# A nanobody against a bacterial nuclear transport factor 2 family protein

The target was a bacterial protein of the nuclear transport factor 2 family.

Target sequence: MTPEEQLIQRYFEAFNRHDIEGVMACFHDHPLIVDSEGRRFEGREEVRRHYETSFALFPDGRCDLRLLTGHDGHGVAESLFHGTRPREGKVVEALGAEVVEVVNDKIKEIRDYHRPAPAKAA

Starting nanobody, numbered sequentially along the chain: EVQLVESGGGLVQAGGSLGLSCSASGLIFSTAMFGWYRQAPGKQREFVARITDSGNTLYADTVKGRFTISRDNAKNTVYLQMNSLKPEDTAVYYCSSIDSEDRLYWGQGTLVTVSS

Here is the predicted structure of the unmutated complex.
């Protein structure tokens, strides 16, 4: 495993434990997330709030990592997100990929390309 | 400005009960979801309970059967009734809210100490 792949794997492990401090420990001092709708979350406070919101919306939420590759400050991770929509009570599965930029052994940027999937009845 | 204000924290003996309240302002209460989280010293904040705008509830396994979340839309208030308290329930308890646009808000917290 490359350092980039090890970092991204730790990020997914922390995400799946809903471990906000573990997630944030993977991020650079000046991170950026661009989600699948083009929304930008800039800096540690916005990035933290992004994940806290995800954990609050999907208490059962997790990403099953499928493919991971990374080297030379770049990574791509394909994963399947699972969660239950709180307002509808419907299971959601969303396949997608994240393009990750790594600087100084920290995640500097994530561009998220998860596809919307049809909700399944809970 | 959205404000969430917890109250009702304090010192209680093991086996006892305590009710927490969270007053919400600056959002449309009836369309918001609310939750309770707690953070013990040296530990990460953890999920306790959540209530949706339609009244559906979810509880962490560690509190199921002992804690009850409820809401009063007329008073813009969310409650956490905590029964059969244990020393491991000692924590700062935080109210949270997710509005209809999925924006997350936090209260300042109220301390609950459970002594043996």
């Amino acid at each position: 495993m490359t350092p980039e792949e090890q970092l991204i794997q730790r990020y997914f492990e922390a995400f799946n434990r809903h471990d906000i401090e573990g997630v944030m420990a993977c991020f650079h001092d000046h991170p950026l997330i661009v989600d699948s709708e083009g929304r930008r979350f800039e800096g540690r406070e916005e990035v933290r709030r992004h994940y806290e919101t995800s954990f609050a919306l999907f208490p059962d939420g997790r990403c099953d990592l499928r493919l991971l590759t990374g080297h030379d400050g770049h990574g791509v991770a394909e994963s399947l997100f699972h969660g239950t929509r709180p307002r509808e009570g419907k299971v959601v599965e969303a396949l997608g990929a994240e393009v990750v930029e790594v600087v100084n052994d920290k995640i500097k940027e994530i561009r998220d390309y998860h596809r919307p999937a049809p909700a399944k009845a809970a | 400005e959205v404000q969430l204000v917890e109250s009702g924290g304090g010192l209680v003996q093991a086996g006892g009960s305590l009710g927490l309240s969270c007053s919400a302002s600056g959002l449309i209460f009836s369309t918001a979801m609310f939750g309770w989280y707690r953070q013990a010293p040296g530990k990460q904040r953890e999920f306790v309970a959540r209530i949706t705008d339609s009244g559906n509830t979810l509880y962490a396994d560690t509190v199921k059967g002992r804690f009850t979340i409820s809401r009063d839309n007329a008073k813009n208030t969310v409650y956490l009734q905590m029964n059969s308290l244990k020393p491991e329930d000692t924590a700062v308890y935080y109210c949270s809210s997710i509005d209809s646009e999925d924006r997350l808000y936090w209260g300042q917290g109220t301390l609950v100490t459970v002594s043996s």

All structures and binding effects described here were predicted by computation, not measured.

## CDR contacts with the target's helix and loops

The first step put tyrosine in place of the binder's Asp53, valine in place of Ile98 and tyrosine in place of Asp99. The modelled interface deteriorated sharply. Asp53 had formed a salt bridge with target Arg87, the backbone of Asp99 had hydrogen-bonded to that same arginine, and Ile98 had rested against target Ala56 and Leu57. The variant could not be placed reliably on the target. Losing the charge pair may have mattered, but no mutation could be blamed individually.

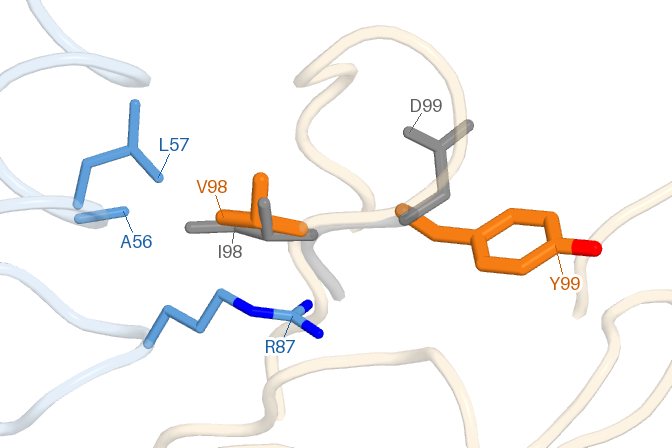
Valine in place of Ile98 and tyrosine in place of Asp99, with old side chains gray, new ones orange, and target Ala56, Leu57 and Arg87 blue. The close-ups each come from a single predicted structure, whose polar contacts are dashed; the text follows the consensus of the predictions, so the two can differ.

Glutamate in place of Arg50, in CDR2, also caused a large deterioration. The arginine had only grazed target Pro86, so its direct contacts did little to explain why no dependable binding mode remained. The charge reversal itself may have been unfavorable.

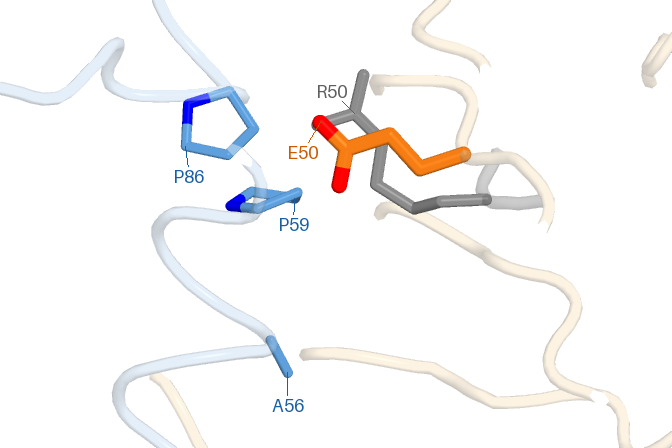
Glutamate in place of Arg50, with target Ala56, Pro59 and Pro86.

With glutamine in place of Leu104, in CDR3, the modelled interface deteriorated severely. Leucine had lain against Glu52, Thr53 and Ala56 of a target helix, whereas the variant's position was uncertain. A polar amide was probably a poor cover for the carbon atoms exposed there.

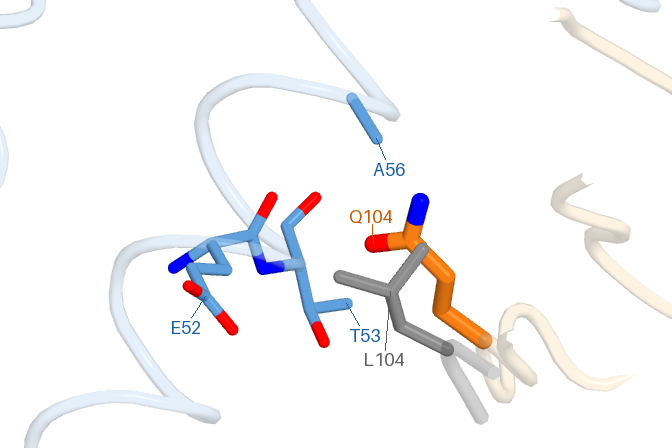
Glutamine in place of Leu104, with target Glu52, Thr53 and Ala56.

The next step combined serine in place of Thr31, tryptophan in place of Met33 and serine in place of Glu101, and the deterioration was again large. The backbone of Thr31 had bonded to target Arg87, Met33 had touched target Pro86 and Arg87, and Glu101 had lacked a consistent partner. No trustworthy complex emerged, so crowding by tryptophan was only one possible cause.

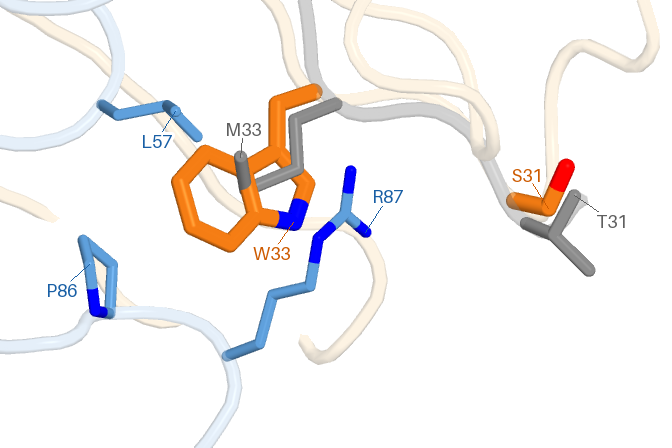
Tryptophan in place of Met33 and serine in place of Thr31, with target Leu57, Pro86 and Arg87.

Tryptophan in place of Leu104 made the modelled interface deteriorate markedly. Leucine's fit against the target helix gave way to no reliable arrangement. Since tryptophan is hydrophobic too, size and shape seemed to matter as well as polarity. The starting sequence remained the working design.

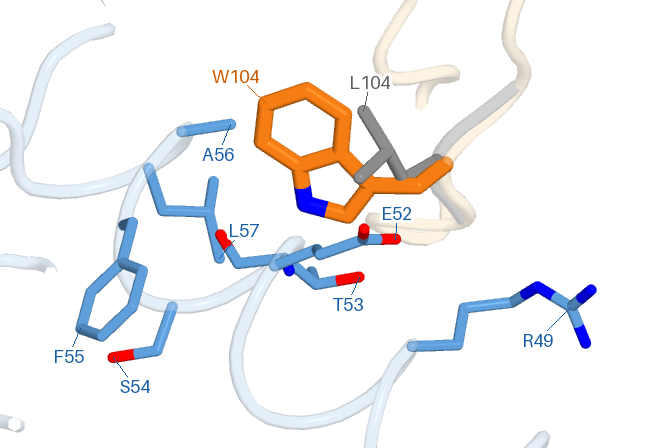
Tryptophan in place of Leu104, overlaid on the earlier design's pose, with target residues including Glu52, Thr53 and Ala56.

## Around target Pro86, Arg87 and Ala56

Serine in place of the binder's Thr52 improved the modelled interface and entered the working design. Threonine had only brushed target Pro86, while serine nestled against it and hydrogen-bonded to its backbone. The binder also shifted: its Phe47 and Arg50 met target Pro59, and Arg50 bonded to the backbone of target Leu57, while Met33 and Asp99 let go of target Arg87. Removing a methyl group plausibly let the hydroxyl approach more closely.

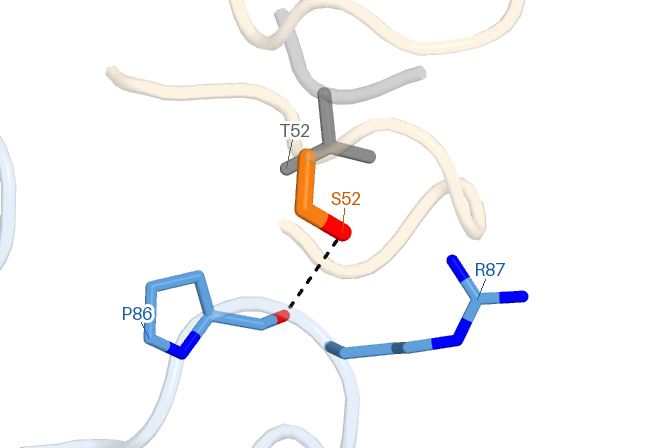
Serine in place of Thr52, with target Pro86 and Arg87.

When threonine was put in place of Leu104, the modelled interface deteriorated. Leucine had covered target Glu52 and Ala56, but threonine scarcely reached Ala56, and binder Gln44 lost its hydrogen bond to target Asp19. The shorter, more polar side chain apparently left the helix poorly covered.

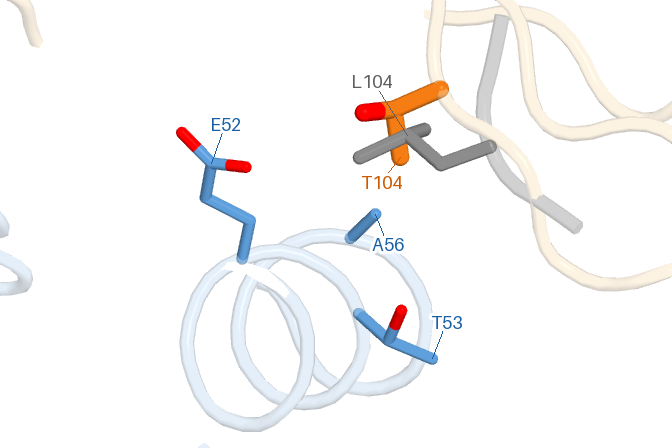
Threonine in place of Leu104, with target Glu52, Thr53 and Ala56.

Lysine in place of the binder's Ser54 left the modelled interface essentially unchanged and was not kept. A hydrogen bond to the backbone of target Arg87 dwindled to a glancing contact, and binder Ser52 no longer packed against target Pro86. The contacts did not explain why these losses cost so little.

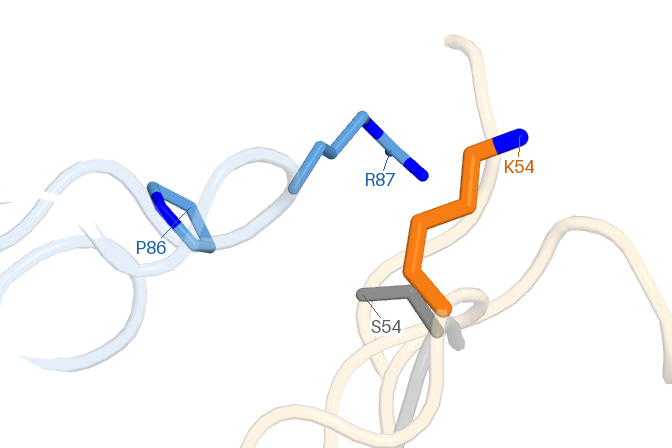
Lysine in place of Ser54, with target Pro86 and Arg87.

Glutamate in place of Ser52 brought a deterioration. It still touched target Pro86 but bonded to the backbone of target Arg87 instead. Binder Thr31, Met33 and Gln44 gained contacts, yet Ser54 and Asn56 lost their bonds to that backbone, and Arg50 drew away from Pro86. The longer side chain seemed to have made its bond at its neighbors' expense.

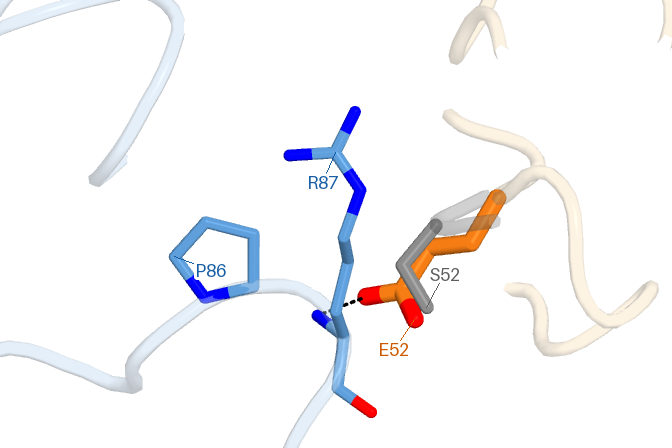
Glutamate in place of Ser52, with target Pro86 and Arg87.

With threonine in place of Ser54, the modelled interface improved, and the mutation joined Ser52 in the working design. Threonine preserved the hydrogen bond to the backbone of target Arg87 and added packing against that residue. A methyl group, apparently a hindrance at binder position 52, seemed useful here.

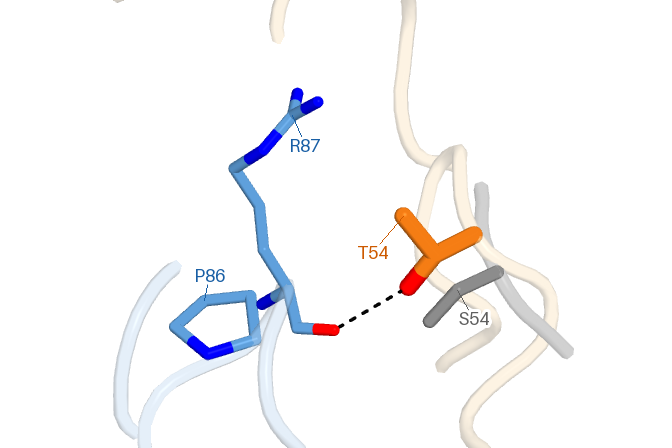
Threonine in place of Ser54, with target Pro86 and Arg87.

## CDR2 and CDR3 across the site

Alanine in place of Ser52, valine in place of Leu58 and valine in place of Ile98 together made the modelled interface deteriorate steeply. Alanine still touched target Pro86 but had no hydroxyl to bond with it. Val58 lost target Asp60 and hardly reached Pro59, Val98 kept target Leu57 but lost Ala56, and binder Asn56 parted from target Gly89. Every mutation trimmed a side chain and gave up a contact, though their costs could not be separated.

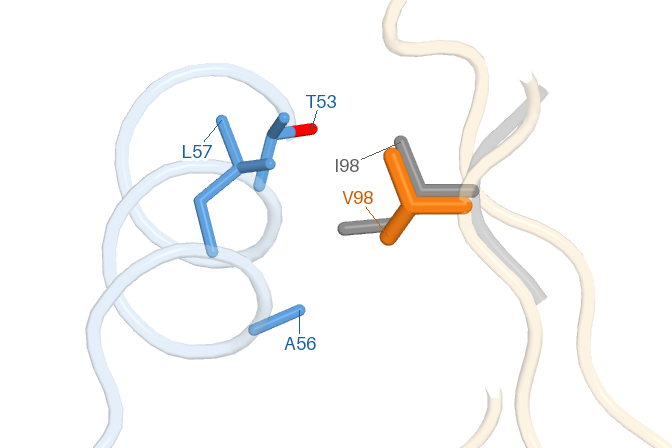
Valine in place of Ile98, with target Thr53, Ala56 and Leu57.

Next came leucine in place of each of Arg50, Asp53 and Thr54, and the modelled interface deteriorated greatly. Leu50 and Leu53 retained packing, but the hydrogen bonds to the backbones of target Leu57 and Arg87 vanished, as did Asp53's salt bridge. New contacts from binder Asp99 and Asp102, including another salt bridge to Arg87, did not compensate. This suggested that CDR2 needed polar groups as well as bulk.

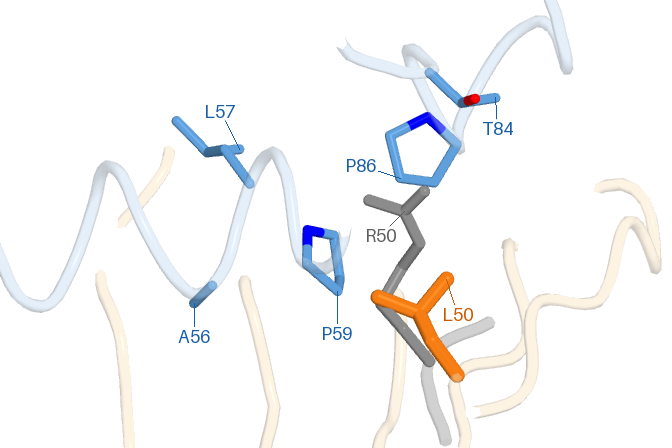
Leucine in place of Arg50, with target residues including Leu57, Pro59 and Pro86.

Alanine in place of Leu104 produced a large deterioration. Where leucine had met target Glu52 and Ala56, alanine made no lasting contact, presumably because its methyl group was too short. Binder Ser52 and Thr54 also lost packing, hinting that Leu104 helped to seat the whole nanobody.

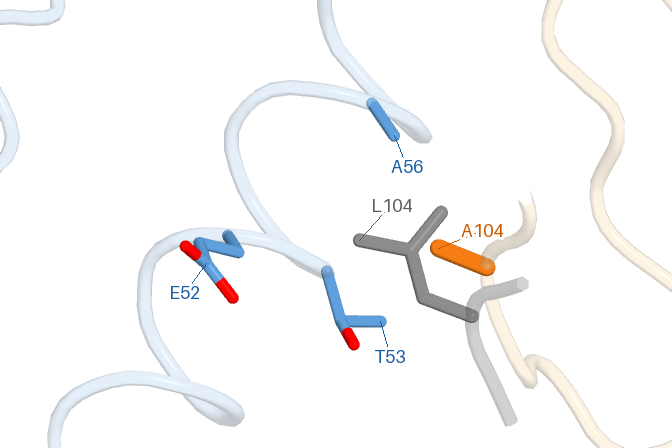
Alanine in place of Leu104, with target Glu52, Thr53 and Ala56.

Leucine in place of Ile98, arginine in place of Ser100 and glutamate in place of Asp102 together improved the modelled interface, and all entered the working design. Leu98 kept target Leu57 but gave up Ala56, and position 100 had no stable partner before or after. Asp102 had only skimmed target Thr53 and Leu57, whereas Glu102 lay against Thr53 and bonded to it through its own backbone. That was a plausible source of the gain, although no variant isolated it.

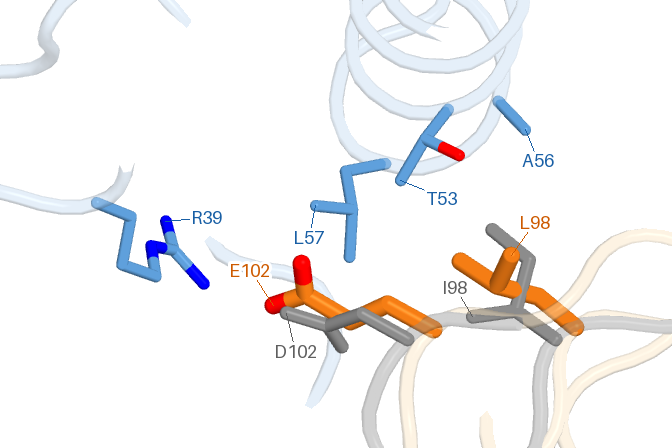
Leucine in place of Ile98 and glutamate in place of Asp102, with target Arg39, Thr53, Ala56 and Leu57.

With tryptophan in place of Leu98, the modelled interface deteriorated sharply. The ring reached target Ala56 as well as Leu57, and binder Met33, Arg50 and Glu102 gained contacts, while Thr54 lost its packing against target Arg87. The contacts alone did not account for the result, though accommodating the ring may have strained the fit.

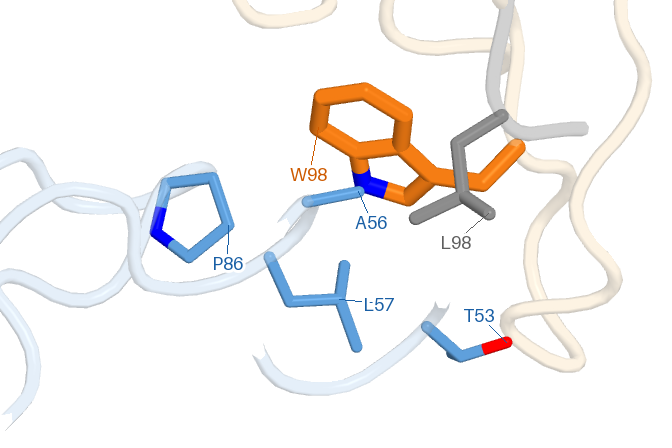
Tryptophan in place of Leu98, with target Thr53, Ala56, Leu57 and Pro86.

Aspartate in place of Leu58 led to a severe deterioration. Leucine had leaned on target Pro59 and Asp60, but aspartate made only faint contact with Pro59, and binder Thr54 stopped packing against target Arg87. A carboxylate probably suited neither the nonpolar proline ring nor the like charge beside it.

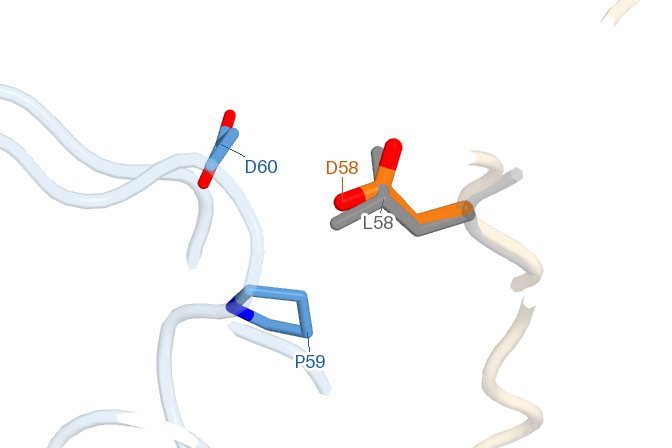
Aspartate in place of Leu58, with target Pro59 and Asp60.

## The interface as a whole

The best design carried Ser52, Thr54, Leu98, Arg100 and Glu102, and its modelled interface was confidently predicted and greatly improved over the start.

Final sequence: EVQLVESGGGLVQAGGSLGLSCSASGLIFSTAMFGWYRQAPGKQREFVARISDTGNTLYADTVKGRFTISRDNAKNTVYLQMNSLKPEDTAVYYCSSLDREERLYWGQGTLVTVSS

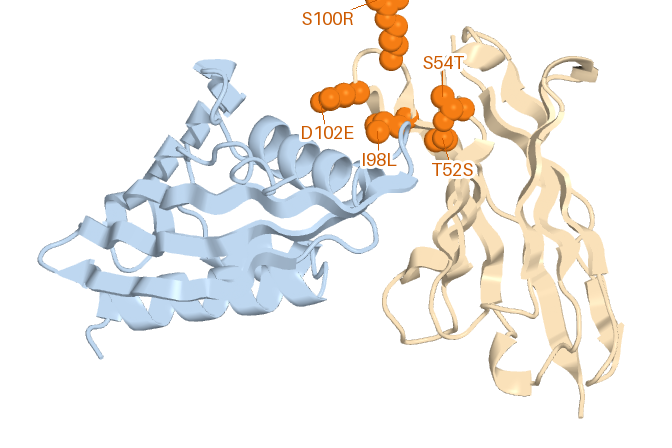
The final complex, with the target pale blue, the binder pale orange and side chains that differ from the start as orange spheres.

The predictions favored a polar CDR2 against target Pro86 and Arg87: a small hydroxyl at binder position 52, a salt-bridging Asp53, and Thr54 and Asn56 bonding to the target's backbone. Binder Arg50 bonded to the backbone of target Ala56 and Leu57. Nonpolar binder side chains surrounded this network, with Met33 on target Pro86, and Phe47 and Leu58 on target Pro59. Along the target helix, the favored CDR3 offered medium-sized aliphatic side chains at 98 and 104, with Glu102 against target Thr53.

The predictions disfavored acidic residues at binder positions 50, 52 and 58, tryptophan at 98, wholesale removal of CDR2's polar groups, and every replacement tried for Leu104, whether smaller, larger or more polar.